Biochemist: The target is a DUF3293 domain-containing protein from Acetobacter.

Target sequence: MGRVRVLSPALFRAYCLTAYRAGALDVRVGRRARNVTERGDIVFLSACNPGGRRYPDRWNGRMMERLSEQLRRYDYIAGEGRLGRWAESLVAARMPLAKSLCLARLFRQNGVVLVRRDQIARLILLR

Starting nanobody, numbered sequentially: DVQLQASGGGSVQAGGSLRLSCVASQNINRFFTMGWYRQVPGSQRERVALINSVIIRYAGSVEGRFTISRDNAKNSIYLQMNNLKPEDSAVYYCRADDTTYYWGQGTQVTVSS

The predicted pose of the binder on its target:
């Protein structure tokens, strides 16, 4: 029996206000992603700060290296999620949503941000 | 609008070296990847090497012989090709990938026995 993860209202608002940036992408949950072609899904995912709790930069760096090892068969680029002075390292990757959710679970993240051509960017929560 | 200018092709004997250069008209940090592809007549283009700020990848047939690099200040990538073999002969294309694919004009590499 699976259930969708429930976020506090404050945490959900933080996701909606965060700017997700990588390369030419500058994306916000609930807004249409511009300049995204039909070349498949792009997902933003991180290994930093599991569960939304702060961790030391050195630990987050090691987790991002481990994430990179899991992404060796996919094209990805470094990016960040930014909200005011807060920033968190992440990647934008061209990969299947299902695989990205498996990785998000492995690194104890709340979910991923999905970007598709001509759609609003969506926060996809883990169960 | 992105323009890519590739250069550095030529003729060389087997075992020799060549260095390809590709200059982009825009900041190369915007791309998911940049890279080199090659094509012989009658075949599809094949990926030779690929680079961005976090990854470098090579085709198995060139690993250990070719080195891709980038210079962000010059908006350029390079392909150092060492120990060249006749089977490396092809037209080499620079490619950049973001919302679509951008291709440079090809540069011919010819390796003679």
């Amino acid at each position: 029996m699976g259930r969708v993860r429930v976020l506090s209202p404050a945490l959900f608002r933080a996701y909606c206000l965060t700017a997700y940036r990588a390369g030419a992408l500058d994306v916000r949950v609930g807004r249409r992603a511009r300049n995204v072609t039909e070349r498949g899904d792009i997902v933003f995912l991180s290994a930093c700060n599991p569960g939304g709790r702060r961790y030391p930069d050195r630990w987050n760096g090691r987790m991002m290296e481990r994430l990179s090892e899991q992404l060796r068969r996919y094209d990805y680029i470094a990016g960040e999620g930014r909200l005011g002075r807060w920033a968190e390292s992440l990647v934008a990757a061209r990969m299947p949503l299902a695989k990205s959710l498996c990785l998000a679970r492995l690194f104890r993240q709340n979910g991923v941000v999905l970007v598709r051509r001509d759609q609003i960017a969506r926060l996809i929560l883990l169960r | 609008d992105v323009q890519l200018q590739a250069s550095g092709g030529g003729s060389v004997q087997a075992g020799g070296s060549l260095r390809l250069s590709c200059v982009a008209s825009q900041n190369i940090n915007r791309f998911f990847t940049m890279g080199w592809y090659r094509q012989v007549p009658g075949s599809q283009r094949e990926r030779v090497a690929l680079i961005n700020s976090v990854i470098i990848r090579y085709a198995g047939s060139v690993e250990g012989r070719f080195t891709i690099s980038r210079d962000n200040a010059k908006n350029s990538i390079y392909l150092q090709m060492n120990n060249l073999k006749p089977e490396d002969s092809a037209v080499y294309y620079c490619r950049a990938d973001d919302t679509t694919y951008y291709w440079g004009q090809g540069t011919q590499v010819t390796v003679s026995s």

Structural biologist: All structures and binding effects here are computed estimates that only experiments could confirm.

Biochemist: What does R57G do in the binder's CDR2?

Structural biologist: Arg57 hydrogen-bonds to the target backbone at Leu71, Arg72 and Tyr74, and rests against Arg72. The substitution is computed to be unfavorable. No reliable pose emerges, probably because glycine has no side chain to supply those bonds.

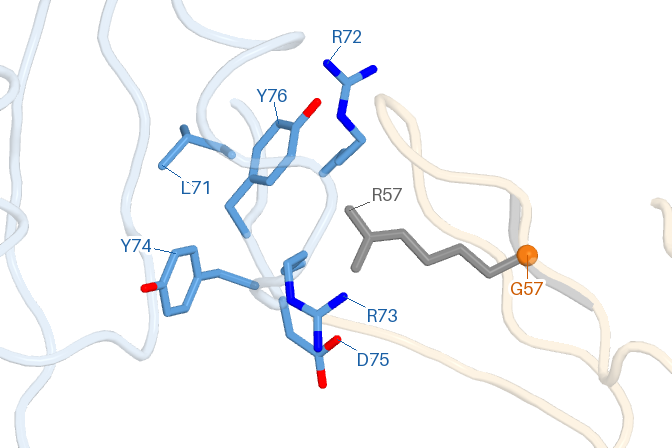
R57G overlaid on the earlier pose near target Leu71 to Tyr76, with the old side chain gray, the new residue orange and the target blue. These views use one predicted model apiece and draw its polar contacts as dashes; only those that persist from model to model count as bonds in the text.

Biochemist: And N29T/R57D/Y101S?

Structural biologist: Besides Arg57, this replaces CDR1's Asn29, which grazes target Gly23 and Ile77, and CDR3's Tyr101, which lies against target Arg39. The combination is computed to be unfavorable, with no dependable pose. Aspartate cannot donate arginine's hydrogen bonds, but any of the three could be responsible.

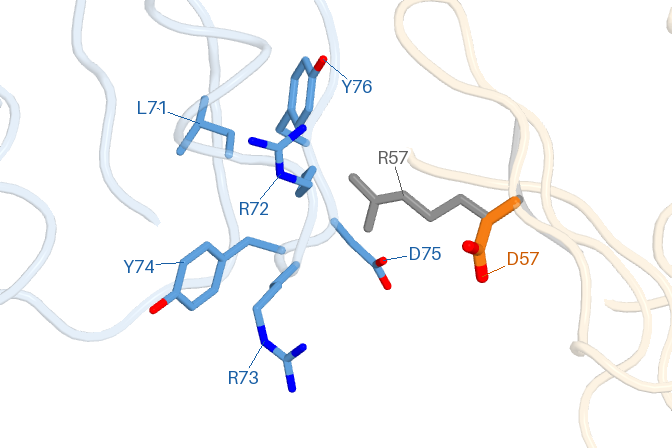
R57D overlaid on the earlier pose near target Leu71 to Tyr76.

Biochemist: What about F31Y/R57W/D97H?

Structural biologist: Phe31 in CDR1 brushes target Ile77, Arg57 holds the target backbone, and Asp97 in CDR3 forms salt bridges with target Arg39 and Arg94. This variant is computed to be unfavorable too. Its placement is uncertain, perhaps because two charged anchors disappear together.

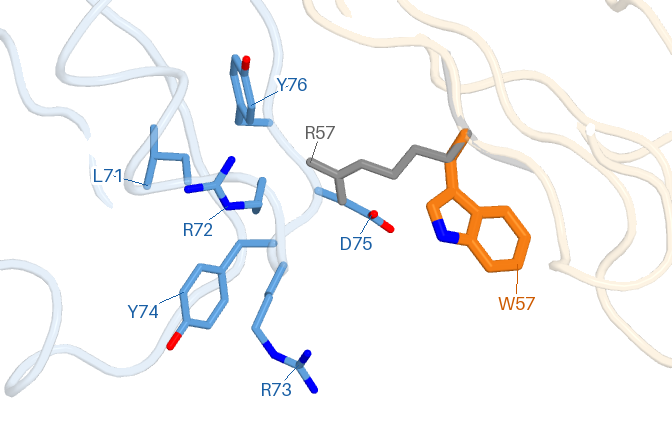
R57W overlaid on the earlier pose near target Leu71 to Tyr76.

Biochemist: How does T99Q fare in CDR3?

Structural biologist: Thr99 sits against target Asn35, and its backbone hydrogen-bonds to Thr37. Glutamine is computed to be favorable, giving a new working design. It keeps the Asn35 contact but loses the hydrogen bond, so the contacts don't explain the gain.

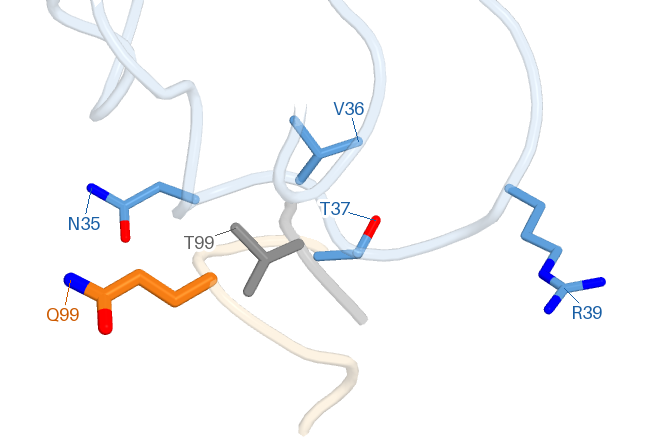
T99Q beside target Asn35, Val36, Thr37 and Arg39.

Biochemist: And L50I in CDR2?

Structural biologist: Leu50 only skims target Asp75. The swap is computed to be favorable and joins the working design. Isoleucine makes equally little contact; its branching may suit the binder's own strand better.

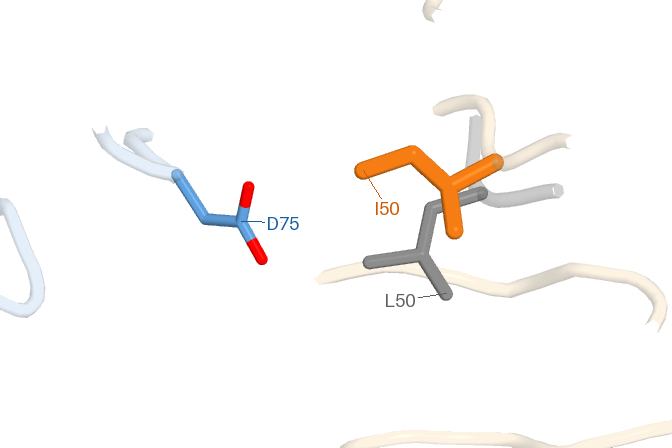
L50I beside target Asp75.

Biochemist: What happens with R57W alone?

Structural biologist: Arg57 still bonds to the backbone of target Leu71, Arg72 and Tyr74. Tryptophan is computed to be strongly unfavorable, leaving no credible pose. A rigid ring with one donor presumably cannot replace a flexible, charged side chain with several.

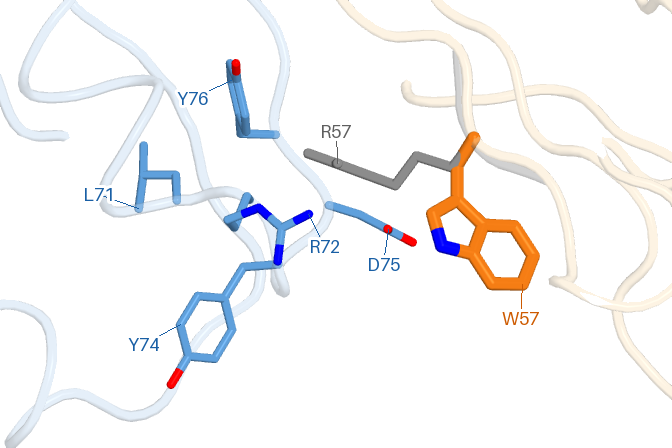
R57W overlaid on the earlier pose near target Leu71, Arg72 and Tyr74 to Tyr76.

Biochemist: What about F31Y/I55N?

Structural biologist: Phe31 grazes target Ile77, while CDR2's Ile55 leans on target Asp75 and Tyr76. Together they are computed to be favorable, and both enter the working design. Tyr31 remains peripheral, and Asn55 hydrogen-bonds to the backbone of target Arg72.

The interface also rearranges. Target Asp75 trades its salt bridge with framework Arg47 for one with binder Arg57, and gains packing from Thr33 and a hydrogen bond from Asn52. Binder Arg30 and Asn52 lose their bonds to the backbone of target Ala24 and Tyr76, respectively. The new polar network may help, though neither substitution is isolated.

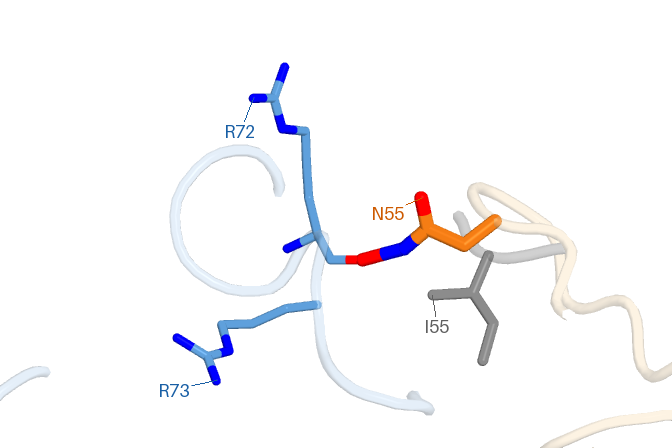
I55N near target Arg72 and Arg73, with the old binder overlaid on the new pose.

Biochemist: And R30V/Q99T?

Structural biologist: Arg30 in CDR1 lies against target Gly23 and Ala24. Gln99 now contacts target Ala24, Leu25 and Asn35, bonding to the backbone of Leu25, Arg34 and Asn35. The pair is computed to be strongly unfavorable. Val30 only brushes target Gly23 and Ile77, while Thr99 packs against Leu25 and Val36 and bonds to the backbone of Asn35 and Thr37. This variant alone cannot assign the blame.

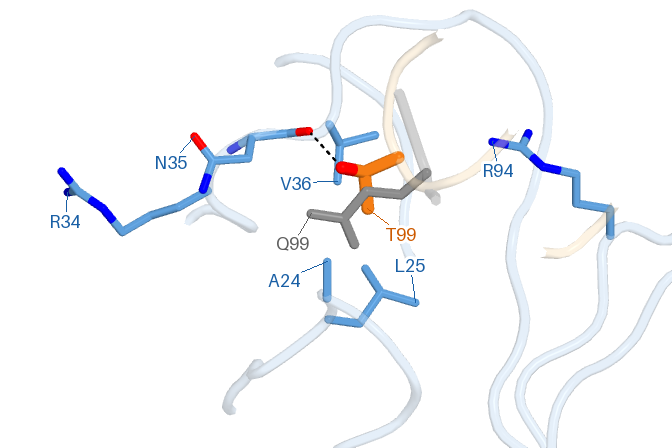
Q99T among target Ala24, Leu25, Arg34 to Val36 and Arg94.

Biochemist: What does Q99T do by itself?

Structural biologist: It replaces the same glutamine, which reaches target Ala24, Leu25, Arg34 and Asn35. Here threonine is computed to be favorable and returns to the working design. It again touches target Leu25 and Val36, bonds to Asn35's backbone and pairs backbone to backbone with Thr37. The rearranged interface may suit a compact side chain, reversing the earlier preference. This also implicates R30V in the previous variant, possibly through lost packing.

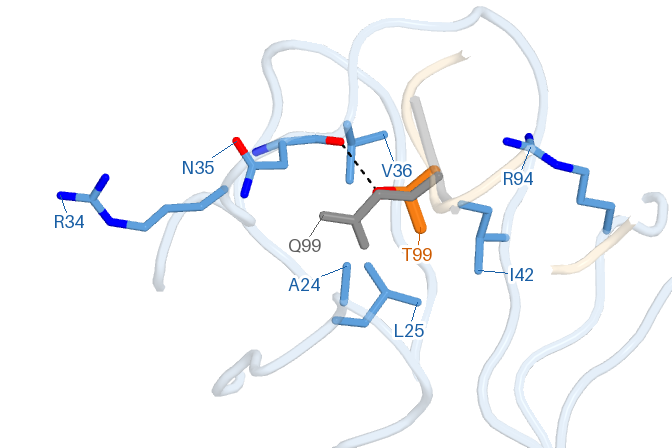
Q99T among target Ala24, Leu25, Arg34 to Val36, Ile42 and Arg94.

Biochemist: And Y31F?

Structural biologist: Tyr31 makes only glancing contact with target Ile77. Removing its hydroxyl is computed to be unfavorable. Phenylalanine touches just as lightly, so the effect may be indirect: binder Asp98 and Thr100 lose bonds to the backbone of target Ala24 and Asn35, although CDR3 gains contacts with Arg94 and Ala24.

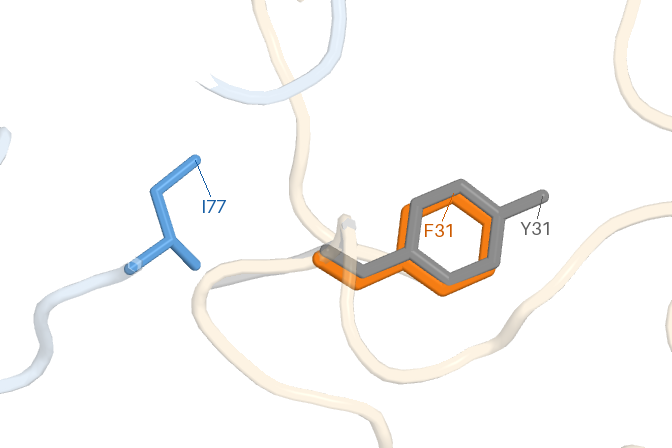
Y31F beside target Ile77.

Biochemist: How about R30D/T33S/I50L?

Structural biologist: Arg30 rests on target Gly23, CDR1's Thr33 rests on target Asp75, and Ile50 has no stable contact. The trio is computed to be markedly unfavorable. Asp30 still meets Gly23 and Leu50 stays clear, but Ser33 nearly loses Asp75, and CDR3's contacts shift. Losing threonine's methyl may matter, as may undoing L50I; the effects cannot be separated.

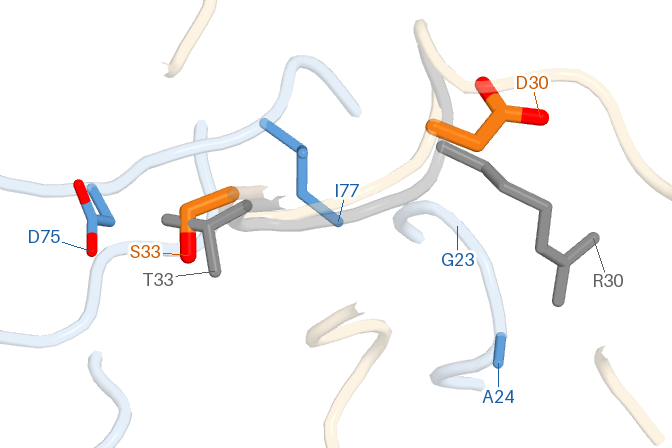
R30D and T33S near target Gly23, Ala24, Asp75 and Ile77.

Biochemist: What does F32V do in CDR1?

Structural biologist: Phe32 nestles among target Ile42, Asp75, Tyr76, Ile77, Ala92, Ala93 and Arg94. Valine is computed to be highly unfavorable, and no trustworthy pose remains. Though hydrophobic, it is probably too small to fill this largely nonpolar pocket.

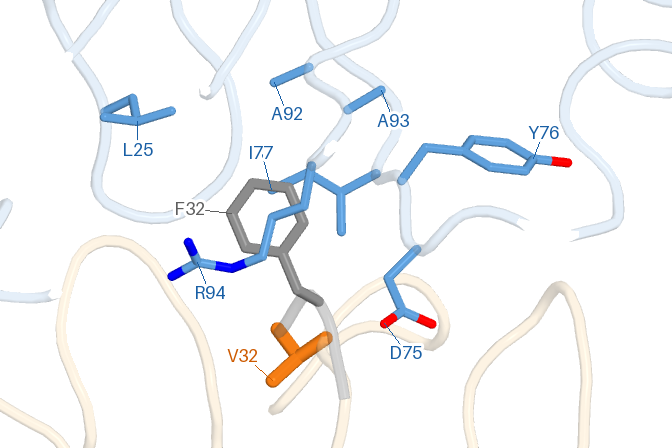
F32V overlaid on the earlier pose near target Leu25, Asp75 to Ile77 and Ala92 to Arg94.

Biochemist: And R30D/Y31F/D98S?

Structural biologist: Arg30 touches target Gly23, Tyr31 skims Ile77, and CDR3's Asp98 bonds to Ala24's backbone. The set is computed to be about neutral, so the working design stands. Asp30 and Phe31 keep their predecessors' contacts, Ser98's backbone bonds to target Arg94, and binder Thr100 loses its bond to Asn35. Gains and losses may cancel, and position 30 appears not to require a positive charge.

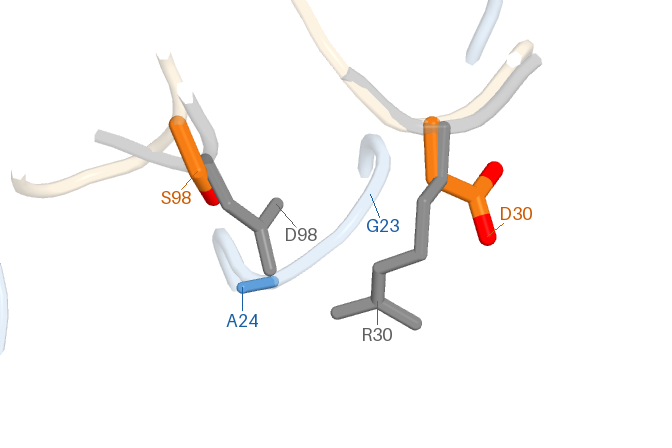
R30D and D98S near target Gly23 and Ala24.

Biochemist: What about Y31F/N52G/D98S?

Structural biologist: Tyr31 and Asp98 contact target Ile77 and Ala24 as before, and CDR2's Asn52 hydrogen-bonds to target Asp75. This combination is computed to be favorable and becomes the working design. All three new residues touch the target only lightly. However, binder Arg30 gains a bond to Gly23's backbone, Phe32 reaches Leu25, and Asn55 moves its bond from Arg72's backbone to Arg73's, while Thr100 loses its bond to Asn35. Smaller side chains may let the loops settle better, but none earns individual credit.

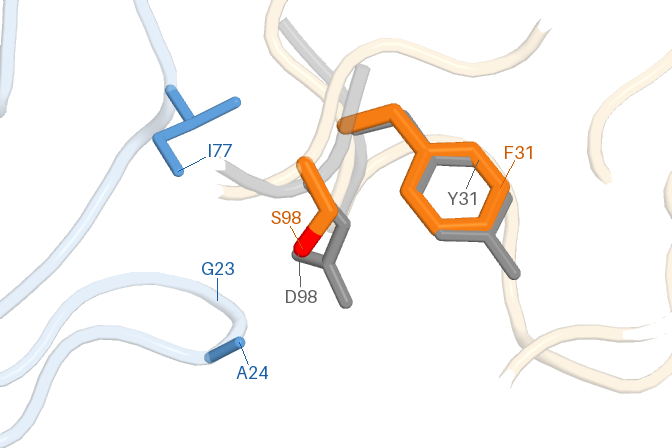
D98S and Y31F near target Gly23, Ala24 and Ile77.

Biochemist: And F32D/N55Q/R57Y?

Structural biologist: Phe32 fills its pocket, Asn55 packs against target Arg73 and bonds to its backbone, and Arg57 pairs with target Asp75. Replacing all three is computed to be very unfavorable, with no reliable pose. A charge in the nonpolar pocket and the loss of a salt bridge are both plausible causes.

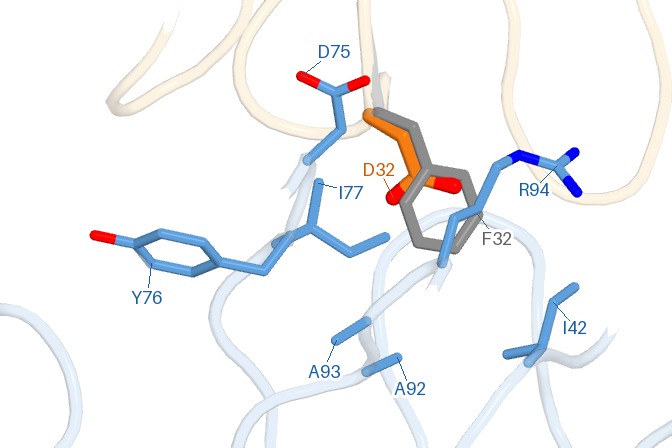
F32D overlaid on the earlier pose near target Ile42, Asp75 to Ile77 and Ala92 to Arg94.

Biochemist: How does N55D fare?

Structural biologist: Asn55 holds the backbone of target Arg73. Despite its similar shape, aspartate is computed to be strongly unfavorable, and the pose becomes uncertain. Target arginines might seem to invite an acid, but the site probably needs the amide's hydrogen-bond donor, and nearby Asp75 may repel the charge.

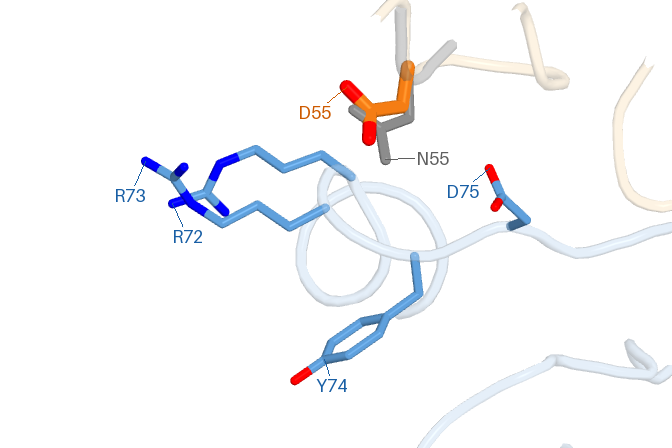
N55D overlaid on the earlier pose near target Arg72 to Asp75.

Biochemist: And D97Y?

Structural biologist: Asp97 lies against target Arg94 and forms a salt bridge with it. Tyrosine is computed to be sharply unfavorable. It packs against target Glu38 and Arg94 and hydrogen-bonds to the latter, while binder Ser53 picks up target Tyr76. These contacts apparently cannot replace the charge pair.

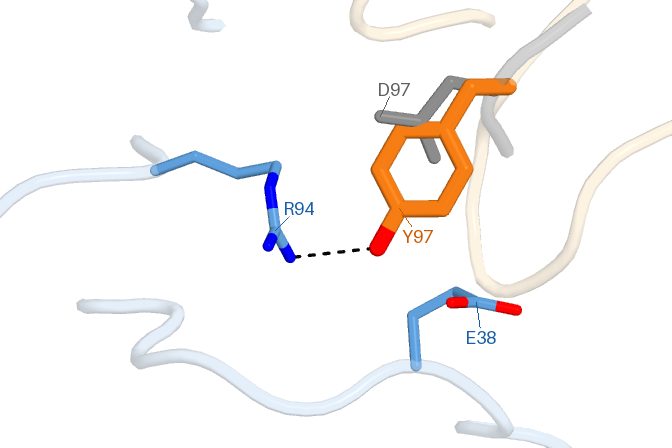
D97Y beside target Glu38 and Arg94.

Biochemist: Which design is best overall?

Structural biologist: The working design carrying L50I/N52G/I55N/D98S, with positions 31 and 99 back at their starting residues. It is computed to be far more favorable than the start, with a confidently predicted interface.

Final sequence: DVQLQASGGGSVQAGGSLRLSCVASQNINRFFTMGWYRQVPGSQRERVAIIGSVNIRYAGSVEGRFTISRDNAKNSIYLQMNNLKPEDSAVYYCRADSTTYYWGQGTQVTVSS

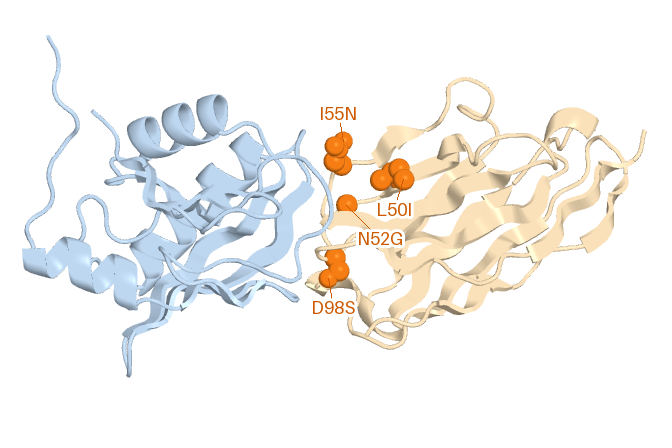
The final complex, with the target pale blue, the binder pale orange and side chains differing from the start as orange spheres.

Biochemist: What does this target want from a binder?

Structural biologist: The predictions favor a large aromatic at binder position 32, filling the pocket around target Ile42, Ile77 and Ala92. They favor complementary charges, with Arg57 facing target Asp75 and Asp97 facing target Arg94, and a neutral amide at 55 for Arg73's backbone. In the final pose, compact Thr99 suits the target's Asn35 to Thr37 loop, supported by binder Thr100 on Thr37 and Tyr101 on Glu38. Binder Arg30 and Thr33 add contacts with Gly23 and Asp75, and small residues at 52 and 98 work in combination.

They disfavor shrinking Phe32, replacing Arg57, an acid at 55, tyrosine at 97 and probably valine at 30. Preferences at 31 and 99 appear to depend on the rest of the design.